Scientist: The target is a phosphate ABC transporter substrate-binding protein from a Gammaproteobacteria bacterium: MAITTRSMKQNLPALILAAMLAGGWAASASAEVVVIGNKADSVSQLTPEQAEEIYLAKTTTLPDGSPVEVVDLPADNSVRNEFYQNVTGKDASQVKAYWAKRVFTGQGTPPETKPTEAAVVQWVAAGKGRIGYVSPAAADGSVKILLKKKE

The starting minibinder is: SLINFKEDRFNEDFDELTDKFIDEIVNSKDPKKVLEEFRKLIKRRLEKVPKEDPKYAEMVKEYLKELYEQIYADIIEELKEKEEKKEEKKNN

Predicted complex (target, then binder):
């Protein structure tokens, strides 16, 4: 029925959408990142926009007004690059340039780094208001997930 | 202008500062003086960058190198535009 001609015409919009989803989501799905928070915090979810504002130091508070602290993974870590790309749209050199300008102009300093995802999880679990990002496999029951991408 | 920029406004007006520097150096009868005033402003700001962590100093050094390269390119482009306008007036 839709084997030869009708299938081809009906599938053009679906192929374009699938290509856009596969391009963007395949990259995101193969390198998923979650944002984690301390279990004692009342905030249970963040939007990508809220995570961006926190990580770029456009705000110093969680959505409930309580203080927030963040850490990064090292600059050469692929989970870090995927986090910033997915949340802010910035690649690694754009993140570096963003912080270089803010340091020079006195508008802030970049987050401190933790050397591993396990160190990020430990740090987040150890104090209220602490936010981090890790691959889903690194997140355990000591922290809660504030932001994740779903299919 | 560069002469009238106060340090406490530097953080909020830096993009405006660089734009005004480009305009002033292109149009100045004494571009060396304009350059010296800009360098003094940059030097004073550099002295306030946190020095406890050497990665901040290196990060800012790389930023300033790229900034000066971009400013130089913008100055050259503005000088070319002025010459083209001068040639257009001659040929009219």
């Amino acid at each position: 029925m839709a084997i030869t001609t009708r299938s081809m015409k009906q599938n053009l919009p679906a192929l374009i959408l699938a290509a856009m989803l596969a391009g963007g989501w395949a990259a995101s799905a193969s390198a998923e990142v979650v944002v984690i928070g301390n279990k004692a915090d009342s905030v249970s979810q963040l939007t990508p926009e809220q995570a961006e504002e926190i990580y770029l130091a456009k705000t110093t508070t969680l959505p409930d007004g309580s203080p927030v602290e963040v850490v990064d993974l090292p600059a050469d870590n692929s989970v870090r690059n995927e986090f910033y790309q997915n949340v802010t749209g910035k690649d690694a050199s754009q993140v570096k340039a963003y912080w270089a300008k803010r340091v020079f102009t006195g508008q802030g300093t970049p987050p401190e780094t933790k050397p591993t995802e396990a160190a990020v999880v430990q740090w987040v679990a150890a104090g209220k208001g602490r936010i981090g990002y890790v691959s889903p496999a690194a997140a355990d029951g000591s922290v809660k997930i504030l932001l994740k991408k779903k299919e | 202008s560069l002469i009238n920029f106060k340090e406490d406004r530097f953080n909020e007006d830096f993009d405006e500062l660089t734009d005004k520097f480009i305009d002033e150096i292109v149009n100045s009868k004494d571009p060396k003086k304009v350059l010296e005033e800009f360098r003094k402003l940059i030097k004073r700001r550099l002295e306030k960058v946190p020095k406890e962590d050497p990665k901040y100093a290196e990060m800012v050094k790389e930023y300033l190198k790229e900034l000066y390269e971009q400013i130089y390119a913008d100055i050259i482009e503005e000088l070319k535009e002025k010459e083209e306008k001068k040639e257009e007036k001659k040929n009219n």

Colleague: Every structure and binding effect we discuss is predicted by computation rather than measured.

Scientist: What happens with the binder mutations E12R and R45K? E12 grazes target Q107, while R45 rests against target F104 and hydrogen-bonds to its backbone.

Colleague: The mutant scores far below the starting sequence, with no reliable binding pose. Lysine may fail to replace arginine's flat, hydrogen-bonding tip, though E12R could also contribute.

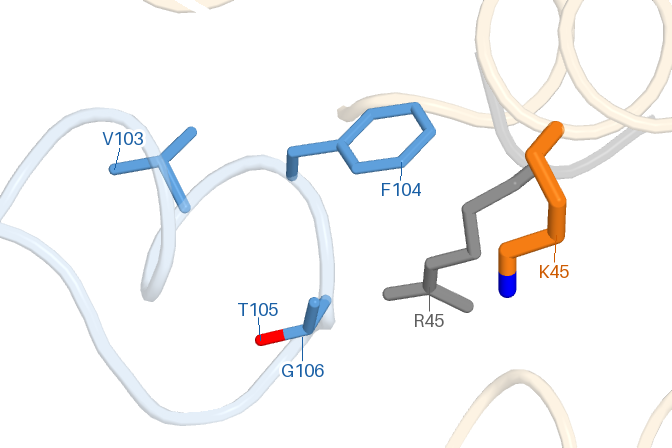
R45K near target V103 to G106, with the old side chain gray, the new one orange and target residues blue. In every panel, a dashed line is a polar contact in that particular model; the text follows the consensus of the predictions, so the two can differ.

Scientist: And Y56L with L64R? Y56 contacts target V103, T109 and P110, and L64 contacts target F104.

Colleague: They are computed to be strongly unfavorable, and the binder's placement becomes uncertain. Losing an aromatic surface and putting a charge beside a hydrophobic ring are both plausible causes.

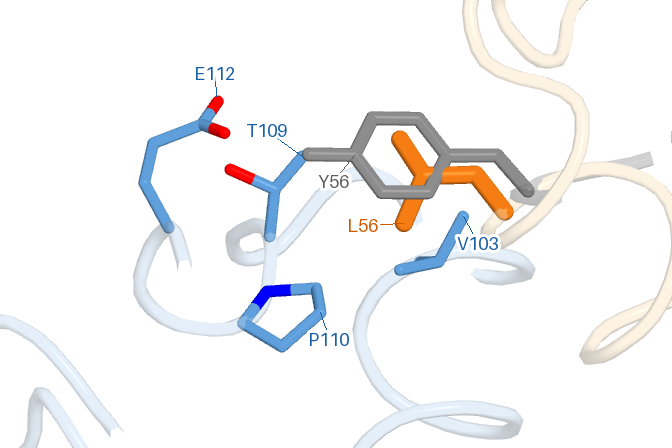
Y56L beside target V103, T109, P110 and E112.

Scientist: How about F10Y with N11A? F10 touches target F104 and T105; N11 touches T105 and makes a backbone hydrogen bond with target Q107.

Colleague: Predicted affinity is about unchanged, so we keep the starting sequence. The binder shifts, Y10 has no lasting contact and A11 retains only T105, suggesting the lost interactions are dispensable.

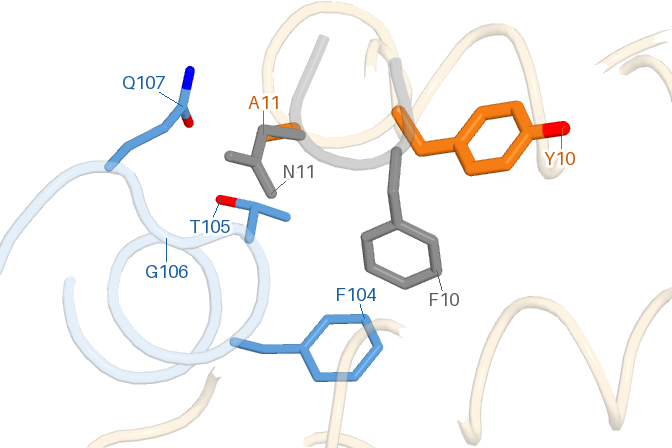
N11A and F10Y near target F104 to Q107.

Scientist: What about V49I and L64M, where both original residues touch target F104?

Colleague: The pair is expected to reduce affinity. No dependable complex emerges, so I can only infer that shape matters here as well as hydrophobicity.

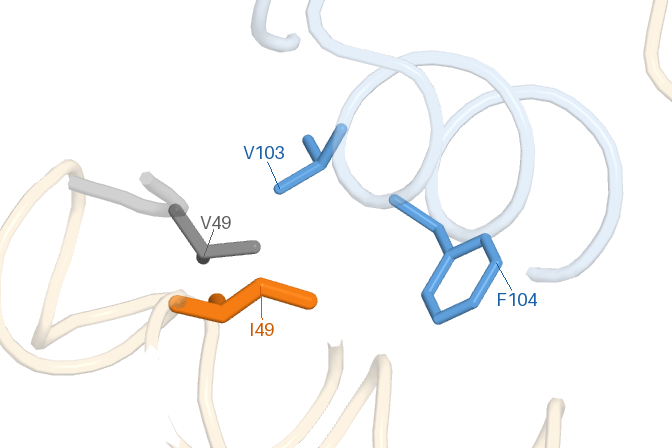
V49I beside target V103 and F104.

Scientist: What does K40E do? K40 lies in helix 3, off the interface.

Colleague: It is computed to be favorable, and this mutant becomes the parent sequence. E40 stays off the target, but binder R45 now also leans on target T105. The charge reversal presumably acts indirectly.

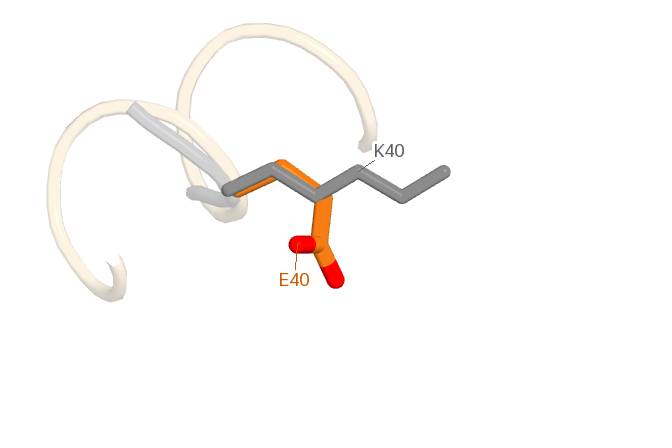
K40E, with no target residue close enough to show.

Scientist: Suppose we combine N11S, R39L, E40K and K61F. Only N11 meets the target, at T105 and Q107.

Colleague: That scores far below the parent sequence and leaves the pose unresolved. Undoing K40E probably contributes, but the four effects cannot be separated.

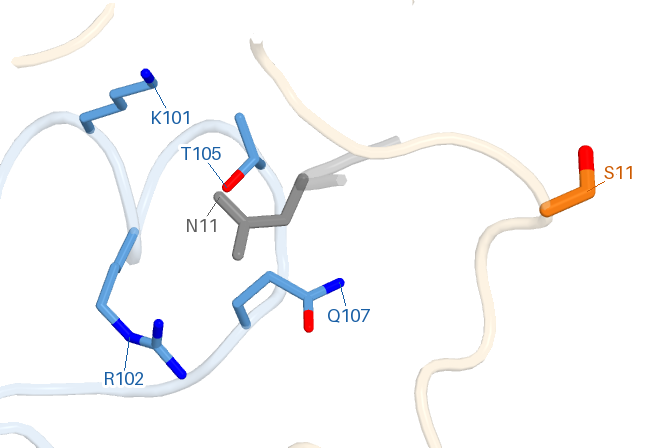
N11S near target K101, R102, T105 and Q107.

Scientist: And N11F with D53H? N11 has those same contacts, while the loop residue D53 has none that persist.

Colleague: Together they are expected to enhance affinity, and both are kept. F11 touches target T105 and makes a backbone hydrogen bond with Q107, while H53 reaches target V103 and T109. Binder R45 gains a hydrogen bond to V103's backbone. The wider coverage may outweigh some lost packing on target F104 and T105.

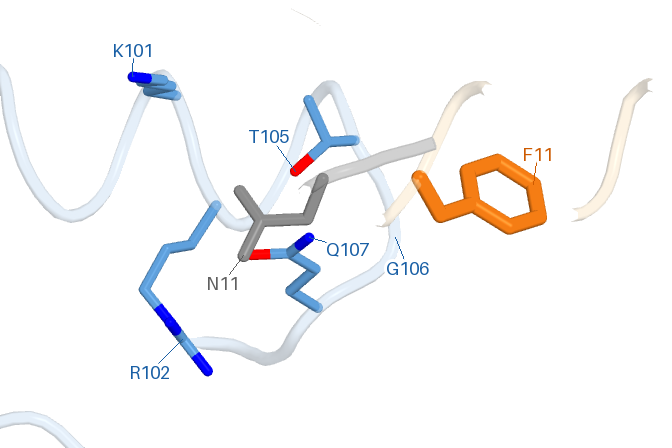
N11F near target K101, T105 and Q107.

Scientist: What of F21Y and R39K? Neither original residue engages the target.

Colleague: This mutant scores above the parent sequence and replaces it. The binder repositions, but neither new residue joins the interface, so the contacts don't explain the gain.

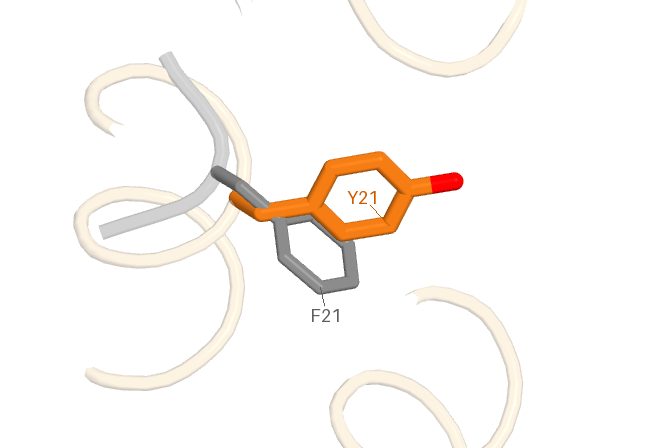
F21Y, with no target residue near enough to draw.

Scientist: What about F14L alone? F14, in helix 2, lies against target F104 and T105.

Colleague: It is computed to be unfavorable. Leucine keeps both contacts and adds target K101, but may fill the space less well in this sequence.

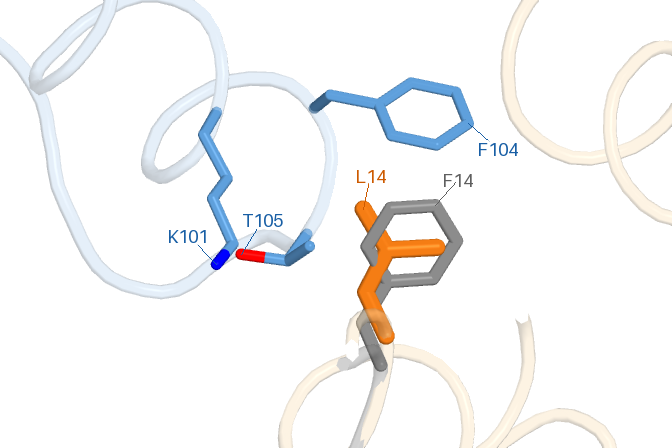
F14L beside target K101, F104 and T105.

Scientist: And E12N with L46Y? E12 only brushes target Q107, as L46 does target F104.

Colleague: The pair is expected to enhance affinity and is carried forward. N12 makes no stable contact, and Y46 still just grazes F104. The benefit may come from an altered pose, with binder V60 reaching target A100, binder I22 touching target R6, and binder D23 forming a salt bridge with that arginine.

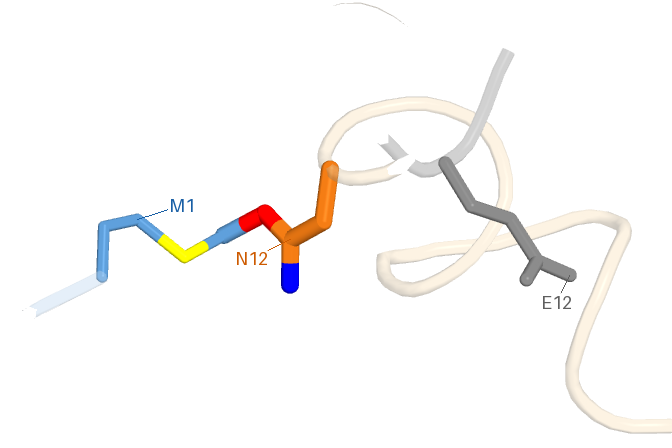
E12N with target M1.

Scientist: How do F11V and E77Q fare? F11 now only skims target T105, and E77 is off the interface.

Colleague: They score level with the parent sequence, which stays. The binder moves, V11 meets target K101, and binder E7 forms a salt bridge with target R102. Binder D19 loses target R6, so gains and losses may cancel.

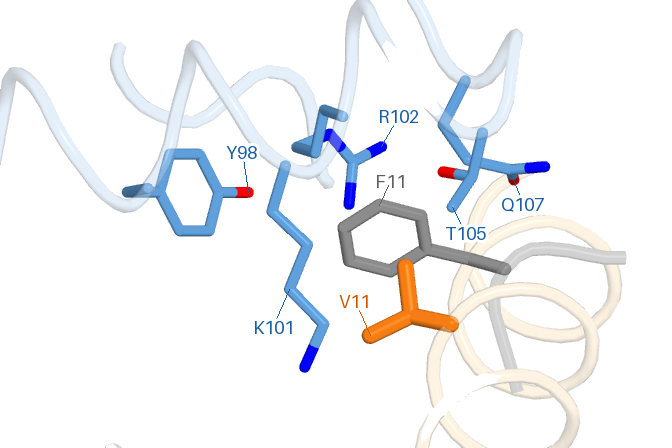
F11V near target Y98, K101, R102 and T105.

Scientist: And F11Y with E77D, at those same positions?

Colleague: They are computed to be neutral and aren't adopted. Y11 brushes target T105 and Q107, D77 stays clear, and binder R45 adds a hydrogen bond to T105's backbone. Both mutated positions seem tolerant.

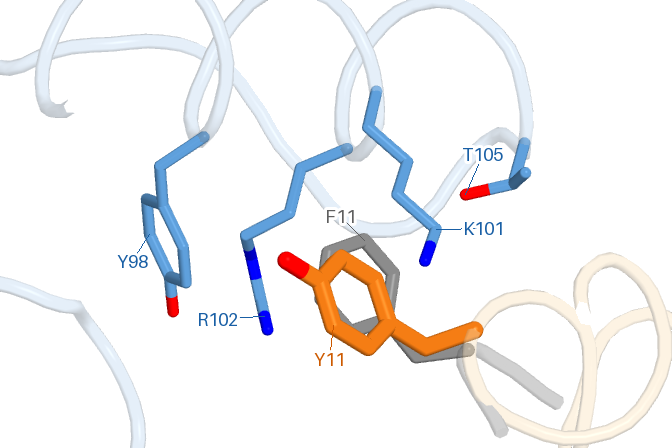
F11Y near target Y98, K101, R102 and T105.

Scientist: Consider F10M, N12K, D13N and F14L together. F10 grazes target T105, F14 contacts target F104 and T105, and the others have no regular partner.

Colleague: The mutant scores above the parent sequence and takes its place. M10 and N13 stay off the target, K12 makes a backbone hydrogen bond with target Q107, and L14 touches target K101, F104 and T105. The binder shifts, leaving target R6, as its F11 settles on F104 and its R45 adds packing and a backbone hydrogen bond at T105. Since F14L alone is unfavorable in an earlier sequence, either its surroundings now suit it or the other mutations outweigh its cost.

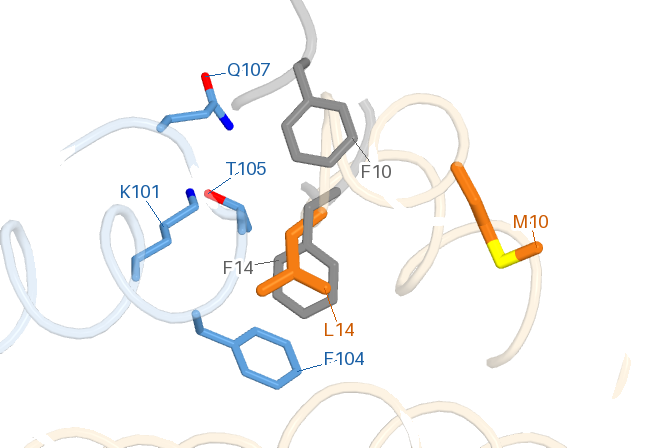
F14L and F10M near target K101, F104, T105 and Q107.

Scientist: What about Y46D with Y56W? Y46 skims target F104, and Y56 lies across target V103, T109 and P110.

Colleague: They are expected to reduce affinity sharply. Both positions keep their partners, so the contacts offer no explanation. Aspartate may sit poorly near F104, or tryptophan may be too bulky.

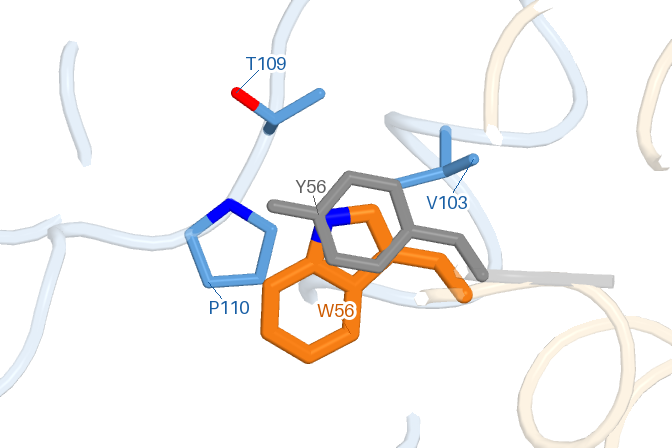
Y56W beside target V103, T109 and P110.

Scientist: And I42F, K55R, M59I and L64Y? I42 and L64 touch target F104, K55 forms a salt bridge with target E112, and M59 contacts target K96, W99 and A100.

Colleague: The combination scores far below the parent sequence, without a trustworthy pose. Two added rings might crowd the space for F104, though the other mutations could matter too.

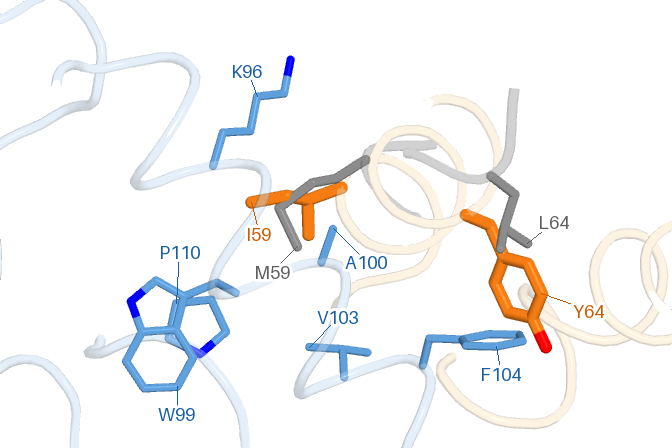
M59I and L64Y near target K96, W99, A100 and F104.

Scientist: What does Y63H do? Y63, in helix 4, covers target A97, A100 and K101.

Colleague: It is computed to be unfavorable. Histidine retains both alanines but loses K101, probably because its smaller, more polar ring offers less surface to the lysine's carbon chain.

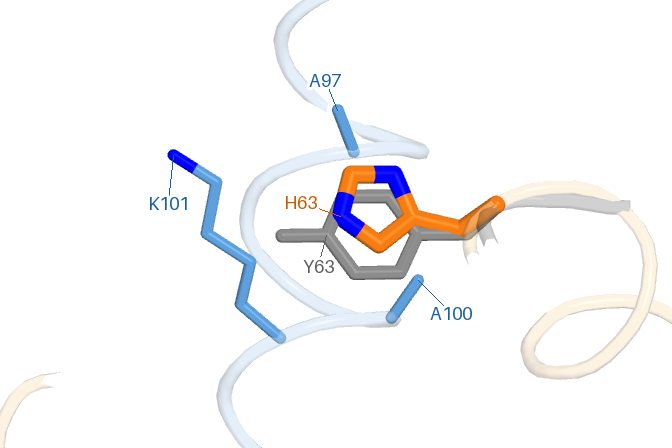
Y63H beside target A97, A100 and K101.

Scientist: How about E16D, V60I, L79R and K86E? Only V60 touches the target, at A100, V103 and F104.

Colleague: These are expected to reduce affinity. I60 loses A100, and binder R45 stops resting on target T105. The extra carbon may disturb a close fit, although the remote mutations aren't excluded.

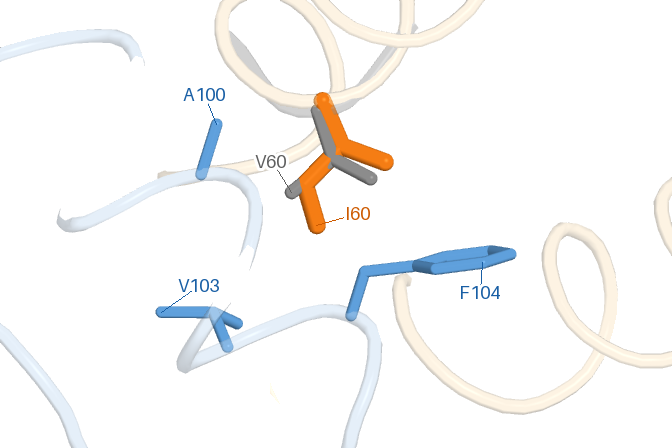
V60I beside target A100, V103 and F104.

Scientist: And L14G, R45W, Y56R and L64G? L14, R45 and L64 all meet target F104, while Y56 covers target V103, T109 and P110.

Colleague: This mutant scores far below the parent sequence and cannot be placed reliably. The glycines likely remove packing and destabilize helices, while the other mutations may disrupt R45's hydrogen bonds and Y56's fit.

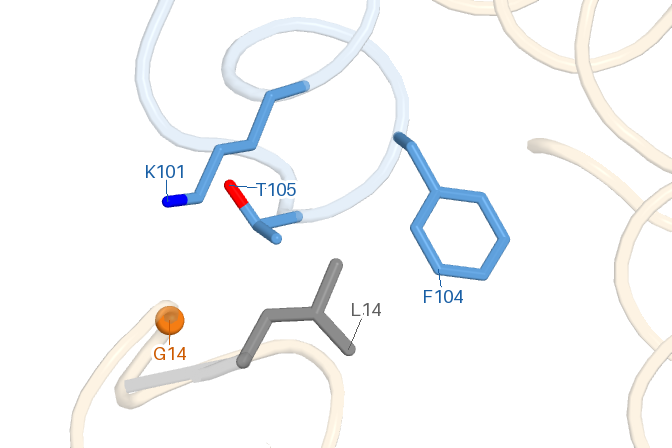
L14G near target K101, F104 and T105.

Scientist: Which design is best overall?

Colleague: It carries F10M, N11F, E12K, D13N, F14L, F21Y, R39K, K40E, L46Y and D53H, and scores far above the start: SLINFKEDRMFKNLDELTDKYIDEIVNSKDPKKVLEEFKELIKRRYEKVPKEHPKYAEMVKEYLKELYEQIYADIIEELKEKEEKKEEKKNN

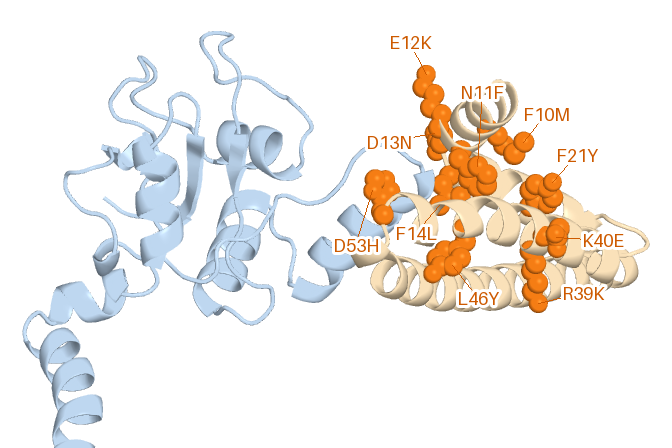
The final complex, with the target pale blue, the binder pale orange and side chains that differ from the start as orange spheres.

Scientist: So what does this target want from a binder?

Colleague: The predictions favor a snug hydrophobic pocket around target F104, built from binder F11, L14, I42, V60 and L64, with R45 hydrogen-bonding to the target backbone at F104 and T105. Beside it, the rings of binder H53 and Y56 cover target V103 and T109, and M59 and a full-sized aromatic at 63 lie along the target helix around A100. Binder D15, K55 and E62 form salt bridges with target K101, E112 and K96, respectively, though none is tested alone.

Binder positions 10 and 11 appear tolerant, and mutations outside the interface can help. The predictions disfavor histidine at 63 and every combination that alters R45, Y56 or L64. Those combinations don't isolate a cause, but they suggest avoiding new charges, extra bulk or cavities in the pocket for target F104.